Client: The target is a ubiquitin-like domain-containing protein from Paramecium sonneborni: MNQNITLLISCQEKGKIYNIEIDADSLVEELIAEFTELLNASNQSVSFLYHQRRLEPKQSFRSQGVVKGSQLELILKHHGGYIIFNQNE

My starting antibody Fv, numbered sequentially along each chain, is: VH: QVQLVESGGGSVQPGRSLRLSCEASGFTINSGSAHWVRQPPGKGLEWVSSIYLTMNLAAYADSVKGRFTISRDNARNSLYLQMNSLRLEDTAFYYCAKTEPGLGDEPFYLEYWGQGTLVTVSS VL: QSVLTQPPSASGTPGQRVTISCSGSSSNIGSMDVYWYQQLPGTAPKLLIYRNNNRPSGVPDRFSGSRSGTSASLAISGLRSEDEADYYCAAQDKSDPPIGVFGTGTKVTVL

Folding the sequences together gives this model.
Amino acid sequence: MNQNITLLISCQEKGKIYNIEIDADSLVEELIAEFTELLNASNQSVSFLYHQRRLEPKQSFRSQGVVKGSQLELILKHHGGYIIFNQNE
Amino acid sequence: QVQLVESGGGSVQPGRSLRLSCEASGFTINSGSAHWVRQPPGKGLEWVSSIYLTMNLAAYADSVKGRFTISRDNARNSLYLQMNSLRLEDTAFYYCAKTEPGLGDEPFYLEYWGQGTLVTVSS
Amino acid sequence: QSVLTQPPSASGTPGQRVTISCSGSSSNIGSMDVYWYQQLPGTAPKLLIYRNNNRPSGVPDRFSGSRSGTSASLAISGLRSEDEADYYCAAQDKSDPPIGVFGTGTKVTVL
């Protein structure tokens, strides 16, 4: 049975807190994709921390102990940010 | 089989309203982003509106802001575009499009497109 | 309201290489990835290139893309009659939340 949970997503880098609703059985990578699009983060990686542990993208929120009202921390990692050879030739 | 099907187009006079629908099958519109894109006959594509689904957060082109409202109904697996105060320049084919869920580093991969529904605004 | 500028047409004979330019600004192509769509007559657009230079499965390698500064380019090598279509570039424009912007479109004709 489908059961939506509400989550608070804290993003310190943007100074914002997002209130979102998603199916607890959804894979974490679905939320990663939506935030990547919203934050224009194609040259970065988006990940979520819950109780100081990184959530695995290919596992559900439920299977990783995330419940209604949980607060996640959104982390942006810079992995392709310097533009020496490919973008500014 | 994955499919998007638009409906609700038709002919109306300026100042009137229409509601477009886009029904998804073979996948659910629960997360990611969904979009309306229009194309006046014989002209180019114009991006109209988007919704970021988990946040229920909508964006609009300046030309339609205040007149058009994007929404969805998860129970019907459908996306809508409410078009109020229609103008001659709103005449176009209207497409719905959806990003592929679960592709975290591919945010504008508009994988799914409908075949369009025609809206004609004329006096 | 932003728009990406493309030449209205391009043409070539079978086997030739055709390029299509796409000119934007710092708020879109200058900071965002570029996507290309092919629209065959009477059909919905189809994704051709994503993230500047990547091809989805099923798109032949004679299609290639590039991005430099505030401009992008699509190249079609080994031009074939089935390539006769309209081509659109697209990119996100900086906003909160972001909005997409399409190019003006280029009709490719195979002579």

What is the site like?

Consultant: It centers on a target helix bearing acidic E30, E34 and E37 and nonpolar L31, F35 and L38, beside strand residues I20 to I22. All structures and binding effects here come from computer models, not measurements.

Client: What does heavy-chain G32Q/S33G do?

Consultant: It is predicted to bind far more weakly. In CDR-H1, the G32 backbone hydrogen-bonds to target E34, and S33 to target E37. The mutant has no reliable pose; glutamine may crowd the helix while glycine removes a useful hydroxyl.

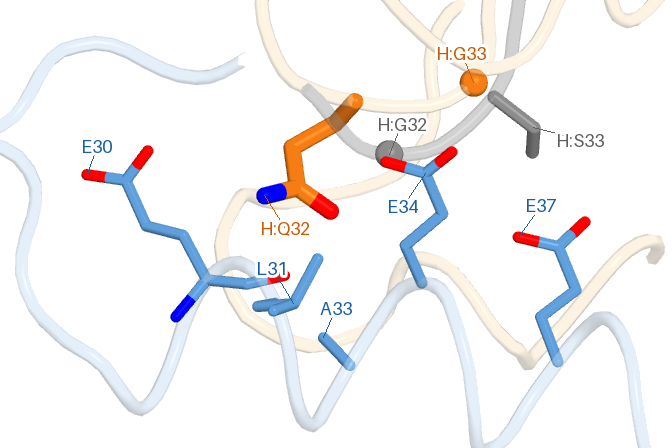
Heavy-chain G32Q/S33G is overlaid near target E34 and E37, with old side chains gray, new ones orange and target residues blue. Here and below, any dashes link polar atoms that lie close in one sampled model; the text follows the consensus of the predictions, so the two can differ.

Client: And heavy-chain T54R/L57F/G102Y?

Consultant: Predicted binding is much weaker, with no dependable pose. T54 in CDR-H2 nestles against target I20, I22 and L31 and hydrogen-bonds to E34, whereas the other positions only graze the target. Arginine may be too large there.

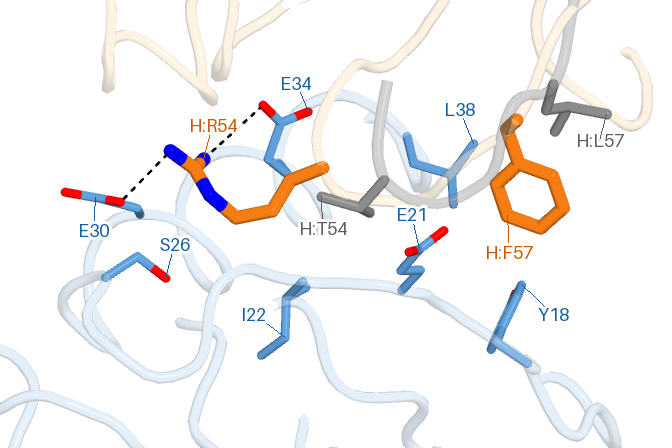
Heavy-chain T54R/L57F appears with target I22, E34 and L38.

Client: What about heavy-chain G104S with light-chain D33E/P98S?

Consultant: This mutant is expected to bind far more weakly. Originally, light-chain D33 hydrogen-bonds to target S42, light-chain P98 rests on target L38, and heavy-chain G104 skims the helix. Without a trustworthy new pose, the cause is unclear.

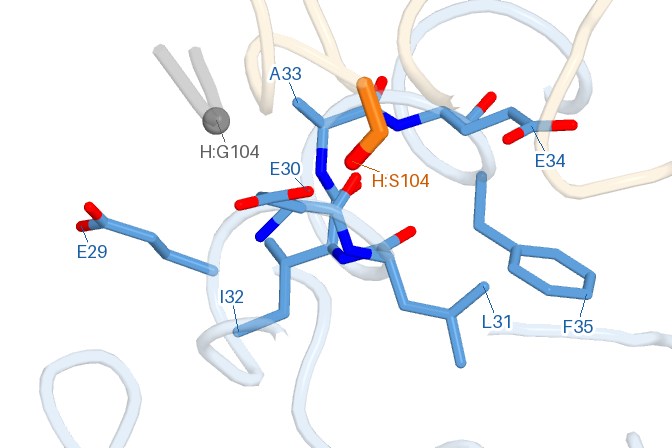
Heavy-chain G104S is overlaid near target I32 and A33.

Client: Heavy-chain S31Y with light-chain P98V?

Consultant: Modelled binding drops sharply, and the placement is uncertain. Tyrosine may not fit where serine hydrogen-bonds to target E30, and valine lacks the proline ring that meets target L38.

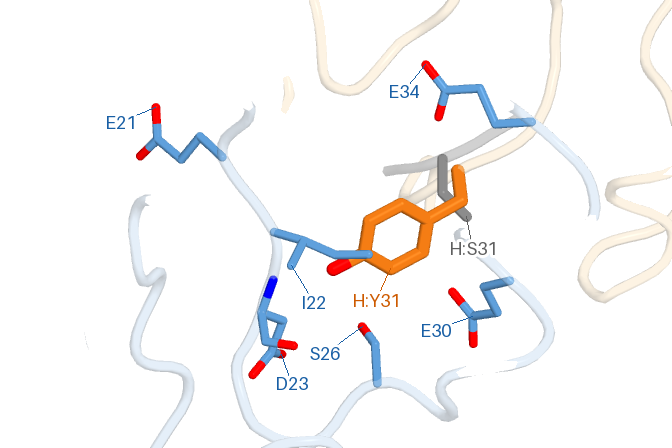
Heavy-chain S31Y is overlaid near target I22 and E30.

Client: And light-chain P98E alone?

Consultant: It is predicted to bind far more weakly, with no convincing pose. A charge is probably a poor neighbor for target L38, and CDR-L3 may need proline's rigidity.

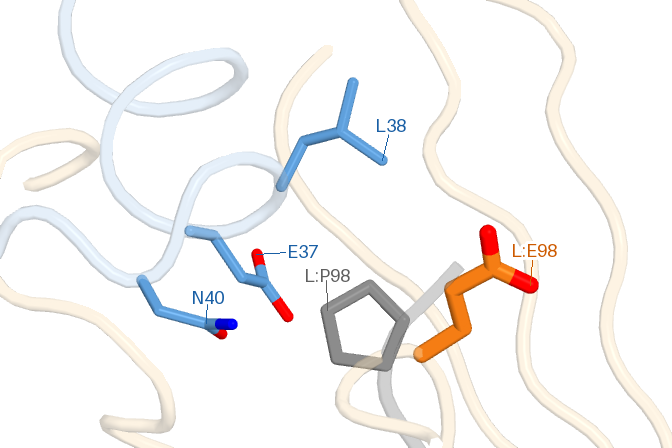
Light-chain P98E is overlaid near target E37 and L38.

Client: How does heavy-chain T54N with light-chain Q92N fare?

Consultant: Much weaker binding is predicted, without a settled pose. Asparagine lacks the threonine methyl that suits target I22 and L31. In the light chain, it may be too short for glutamine's hydrogen bond to the target E37 backbone.

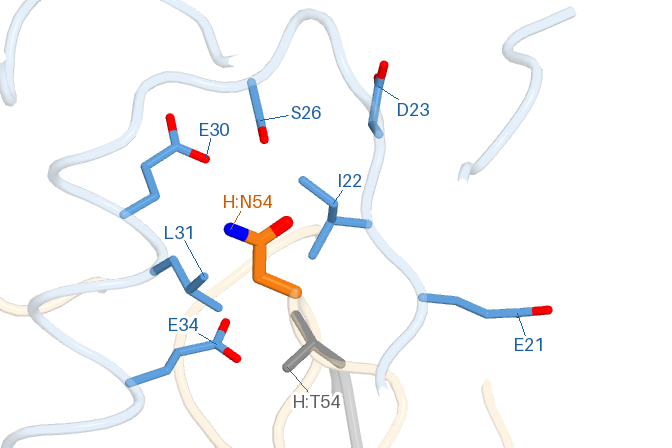
Heavy-chain T54N appears with target I22, L31 and E34.

Client: Heavy-chain Y52N/P107N with light-chain D96Y?

Consultant: This is computed to bind far more weakly. It removes the heavy-chain rings lying against target E34 and T36 to L38, plus the light-chain charge paired with target K16. No reliable pose emerges, and any of these losses could matter.

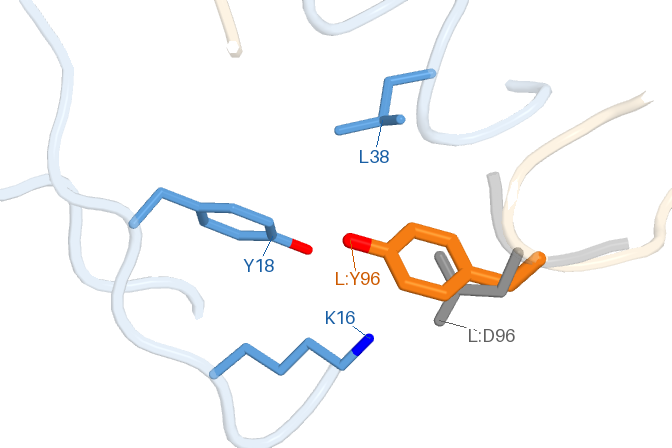
Light-chain D96Y is overlaid near target K16 and Y18.

Client: What about heavy-chain Y52F?

Consultant: It is predicted to bind more tightly and becomes the best design so far. The ring still covers target E34, E37 and L38, though heavy-chain P107 loses contact with target T36. Shedding a partly buried hydroxyl may help, but the contacts don't explain the gain.

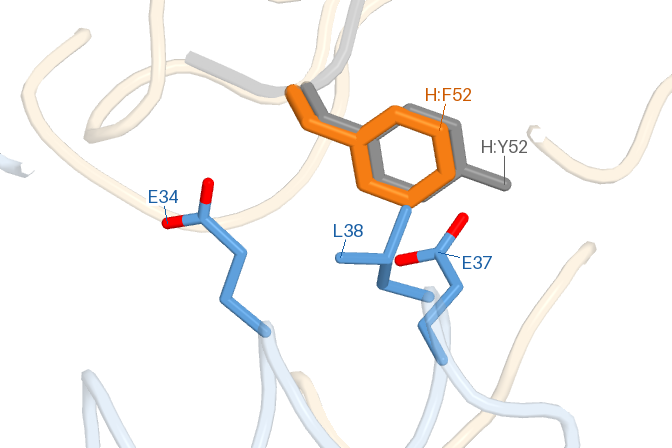
Heavy-chain Y52F appears with target E34, E37 and L38.

Client: From there, heavy-chain F52L/D105F?

Consultant: Predicted binding is far weaker. Leucine keeps the same neighbors, and F105 touches target A33 as well as T36. However, the pose shifts, breaking hydrogen bonds from heavy-chain S31 to target E30 and heavy-chain T54 to target E21, which may outweigh the added contact.

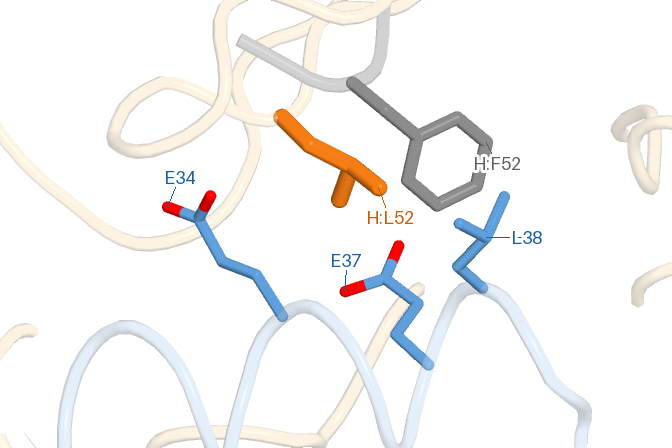
Heavy-chain F52L appears with target E34, E37 and L38.

Client: And light-chain P98N?

Consultant: It is expected to bind much more weakly, and cannot be placed reliably. Asparagine is neutral, so charge beside target L38 cannot be the whole problem at this position; proline's shape probably matters.

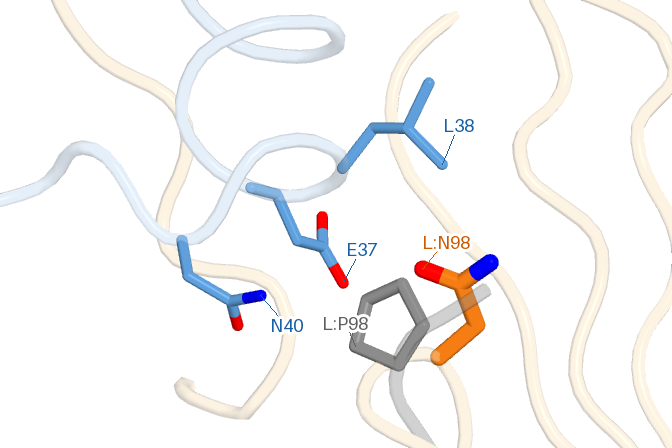
Light-chain P98N is overlaid near target L38 and N40.

Client: Heavy-chain F52Y with light-chain Q92K?

Consultant: Predicted binding is about unchanged, so neither mutation is kept. The ring retains its contacts, and lysine, like glutamine in the best design so far, only brushes target E37. In a shifted pose, heavy-chain T54 trades target I20 and E21 for E30, so gains and losses may cancel.

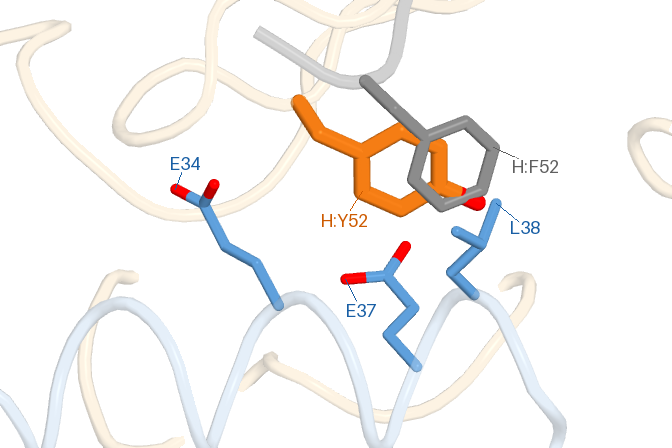
Heavy-chain F52Y appears with target E34, E37 and L38.

Client: What does heavy-chain L53H do?

Consultant: It is predicted to bind far more weakly, leaving no credible pose. L53 hydrogen-bonds to target E34 through its backbone, so its side chain may matter indirectly, by positioning CDR-H2.

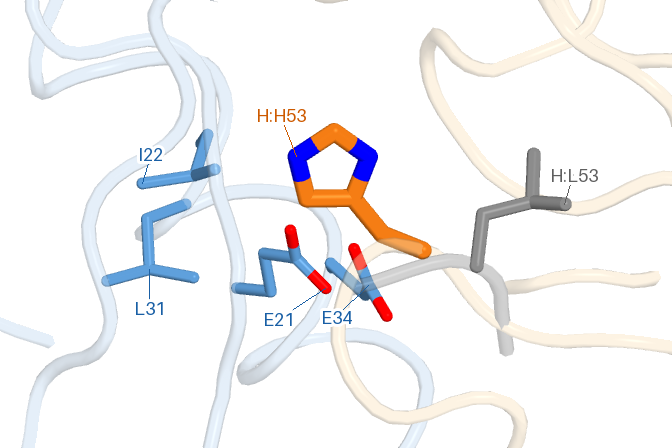
Heavy-chain L53H is overlaid near target L31 and E34.

Client: And heavy-chain F52A/L53H with light-chain P98I?

Consultant: Computed binding again falls steeply, with the pose unresolved. L53H could account for that alone, although both rings that meet target L38 are also gone.

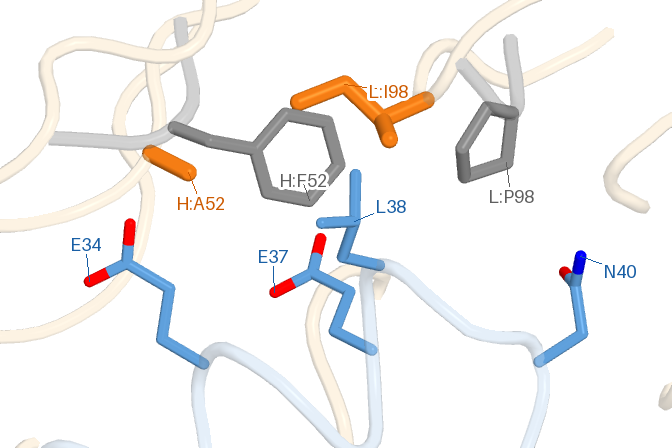
Light-chain P98I and heavy-chain F52A are overlaid near target E37 and L38.

Client: Heavy-chain S31T with light-chain N53S?

Consultant: Tighter binding is predicted, and both mutations carry forward. Threonine keeps the hydrogen bond to target E30 and adds close contact with I22 and E30, plausibly through its methyl. Light-chain position 53 gives up a faint contact with target F85, and heavy-chain D105 leaves target T36. Neither mutation is assessed alone.

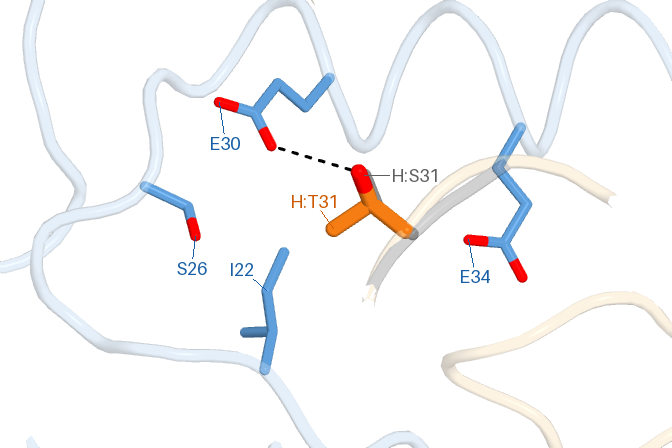
Heavy-chain S31T appears with target I22 and E30.

Client: How about heavy-chain T54V/L57I?

Consultant: This mutant is predicted to bind far more weakly and has no dependable pose. Valine lacks a hydroxyl to offer target E34, while L57 has only marginal contact with target L38 to lose.

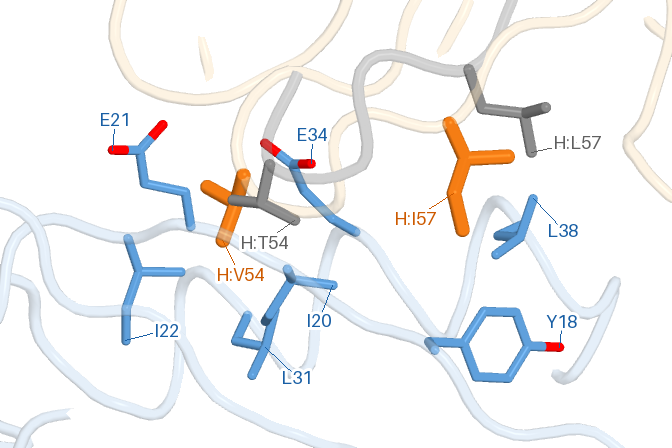
Heavy-chain T54V/L57I appears with target I22, E34 and L38.

Client: And heavy-chain T54V by itself?

Consultant: It too is predicted to bind far more weakly. Valine keeps the backbone hydrogen bond to target E34 but loses the side-chain one. The pose shifts: heavy-chain M55 takes over the backbone pairing with target E21, and heavy-chain T31 loses its bond to target E30. Since valine matches threonine in size, the hydroxyl probably holds the loop in register.

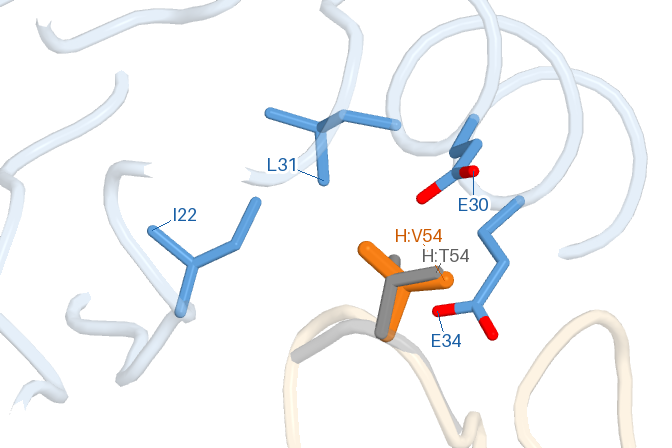
Heavy-chain T54V is overlaid near target I22, E30, L31 and E34.

Client: Heavy-chain F108G/Y109W with light-chain D33Y?

Consultant: This is predicted to bind more tightly, making it the best design so far. Light-chain Y33 lies against target S42, which aspartate by now scarcely reaches. Heavy-chain W109 brushes target E37 in place of F108, and light-chain Q92 gains a hydrogen bond to that glutamate. Glycine may make room, but the credit belongs to the set.

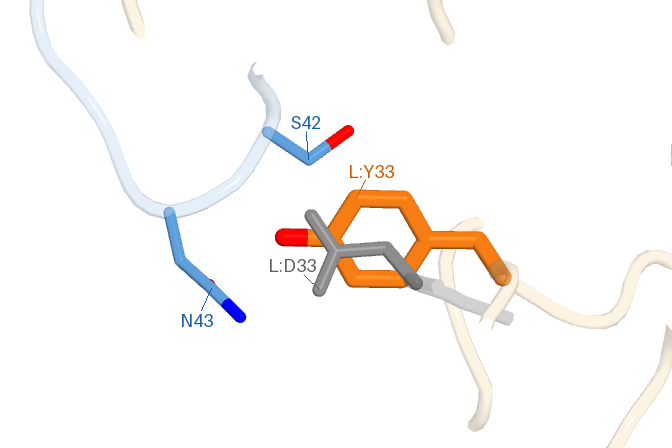
Light-chain D33Y appears with target S42 and N43.

Client: What about heavy-chain L53V/G108L?

Consultant: Much weaker binding is expected. V53 touches target E34 but lacks leucine's backbone hydrogen bond, and L108 finds no lasting target contact. The pose moves and light-chain Q92 loses its bond to target E37, so either mutation may be distorting a loop.

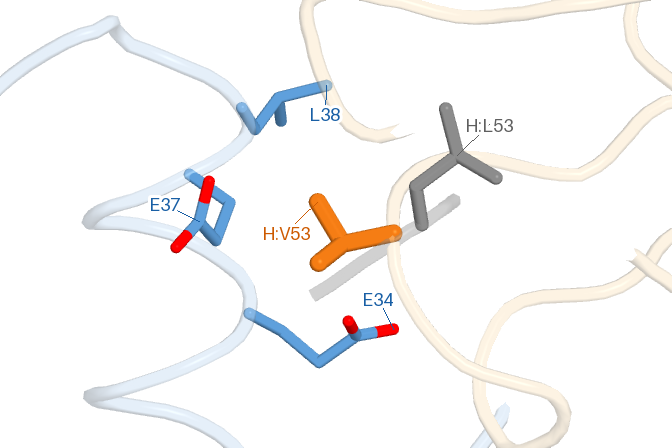
Heavy-chain L53V is overlaid near target E34, E37 and L38.

Client: Which design is best overall?

Consultant: The one with heavy-chain S31T/Y52F/F108G/Y109W and light-chain D33Y/N53S. It has a confidently modelled interface and is predicted to bind far more tightly than the start. Its sequence is: VH: QVQLVESGGGSVQPGRSLRLSCEASGFTINTGSAHWVRQPPGKGLEWVSSIFLTMNLAAYADSVKGRFTISRDNARNSLYLQMNSLRLEDTAFYYCAKTEPGLGDEPGWLEYWGQGTLVTVSS VL: QSVLTQPPSASGTPGQRVTISCSGSSSNIGSMYVYWYQQLPGTAPKLLIYRNSNRPSGVPDRFSGSRSGTSASLAISGLRSEDEADYYCAAQDKSDPPIGVFGTGTKVTVL

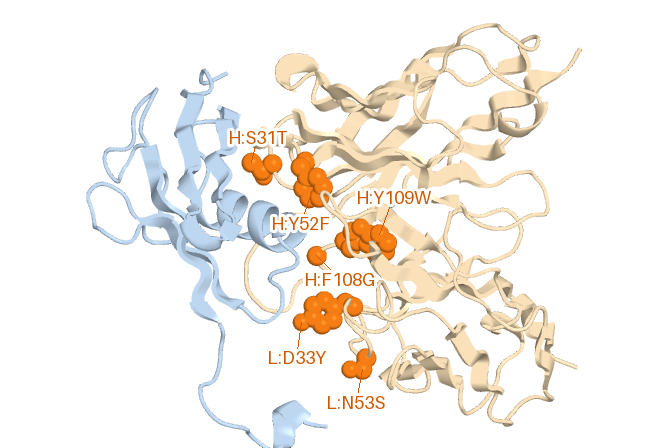
The whole complex shows the target in pale blue and the binder in pale orange, with mutated side chains as orange spheres.

Client: So what does this target want from a binder?

Consultant: The predictions favor small hydrogen-bonding residues facing the acidic helix: heavy-chain T31 for target E30, heavy-chain S33 for target E37, and heavy-chain T54 for target E34, backed by the G32 and L53 backbones. They also favor nonpolar cover for target L38, from heavy-chain F52 and M55 and light-chain P98. Around this core, the preferred light chain sets aromatic Y33 against target S42, polar Q92 against target E37 and acidic D96 against target K16.

The clearest changes to avoid, each predicted to weaken binding greatly on its own, are heavy-chain T54V and L53H and light-chain P98E and P98N. Every combination altering those positions also fares poorly. Bulky residues at heavy-chain 31 and 32 and losing the ring at heavy-chain 52 look unfavorable too, though that evidence comes only from combined mutations.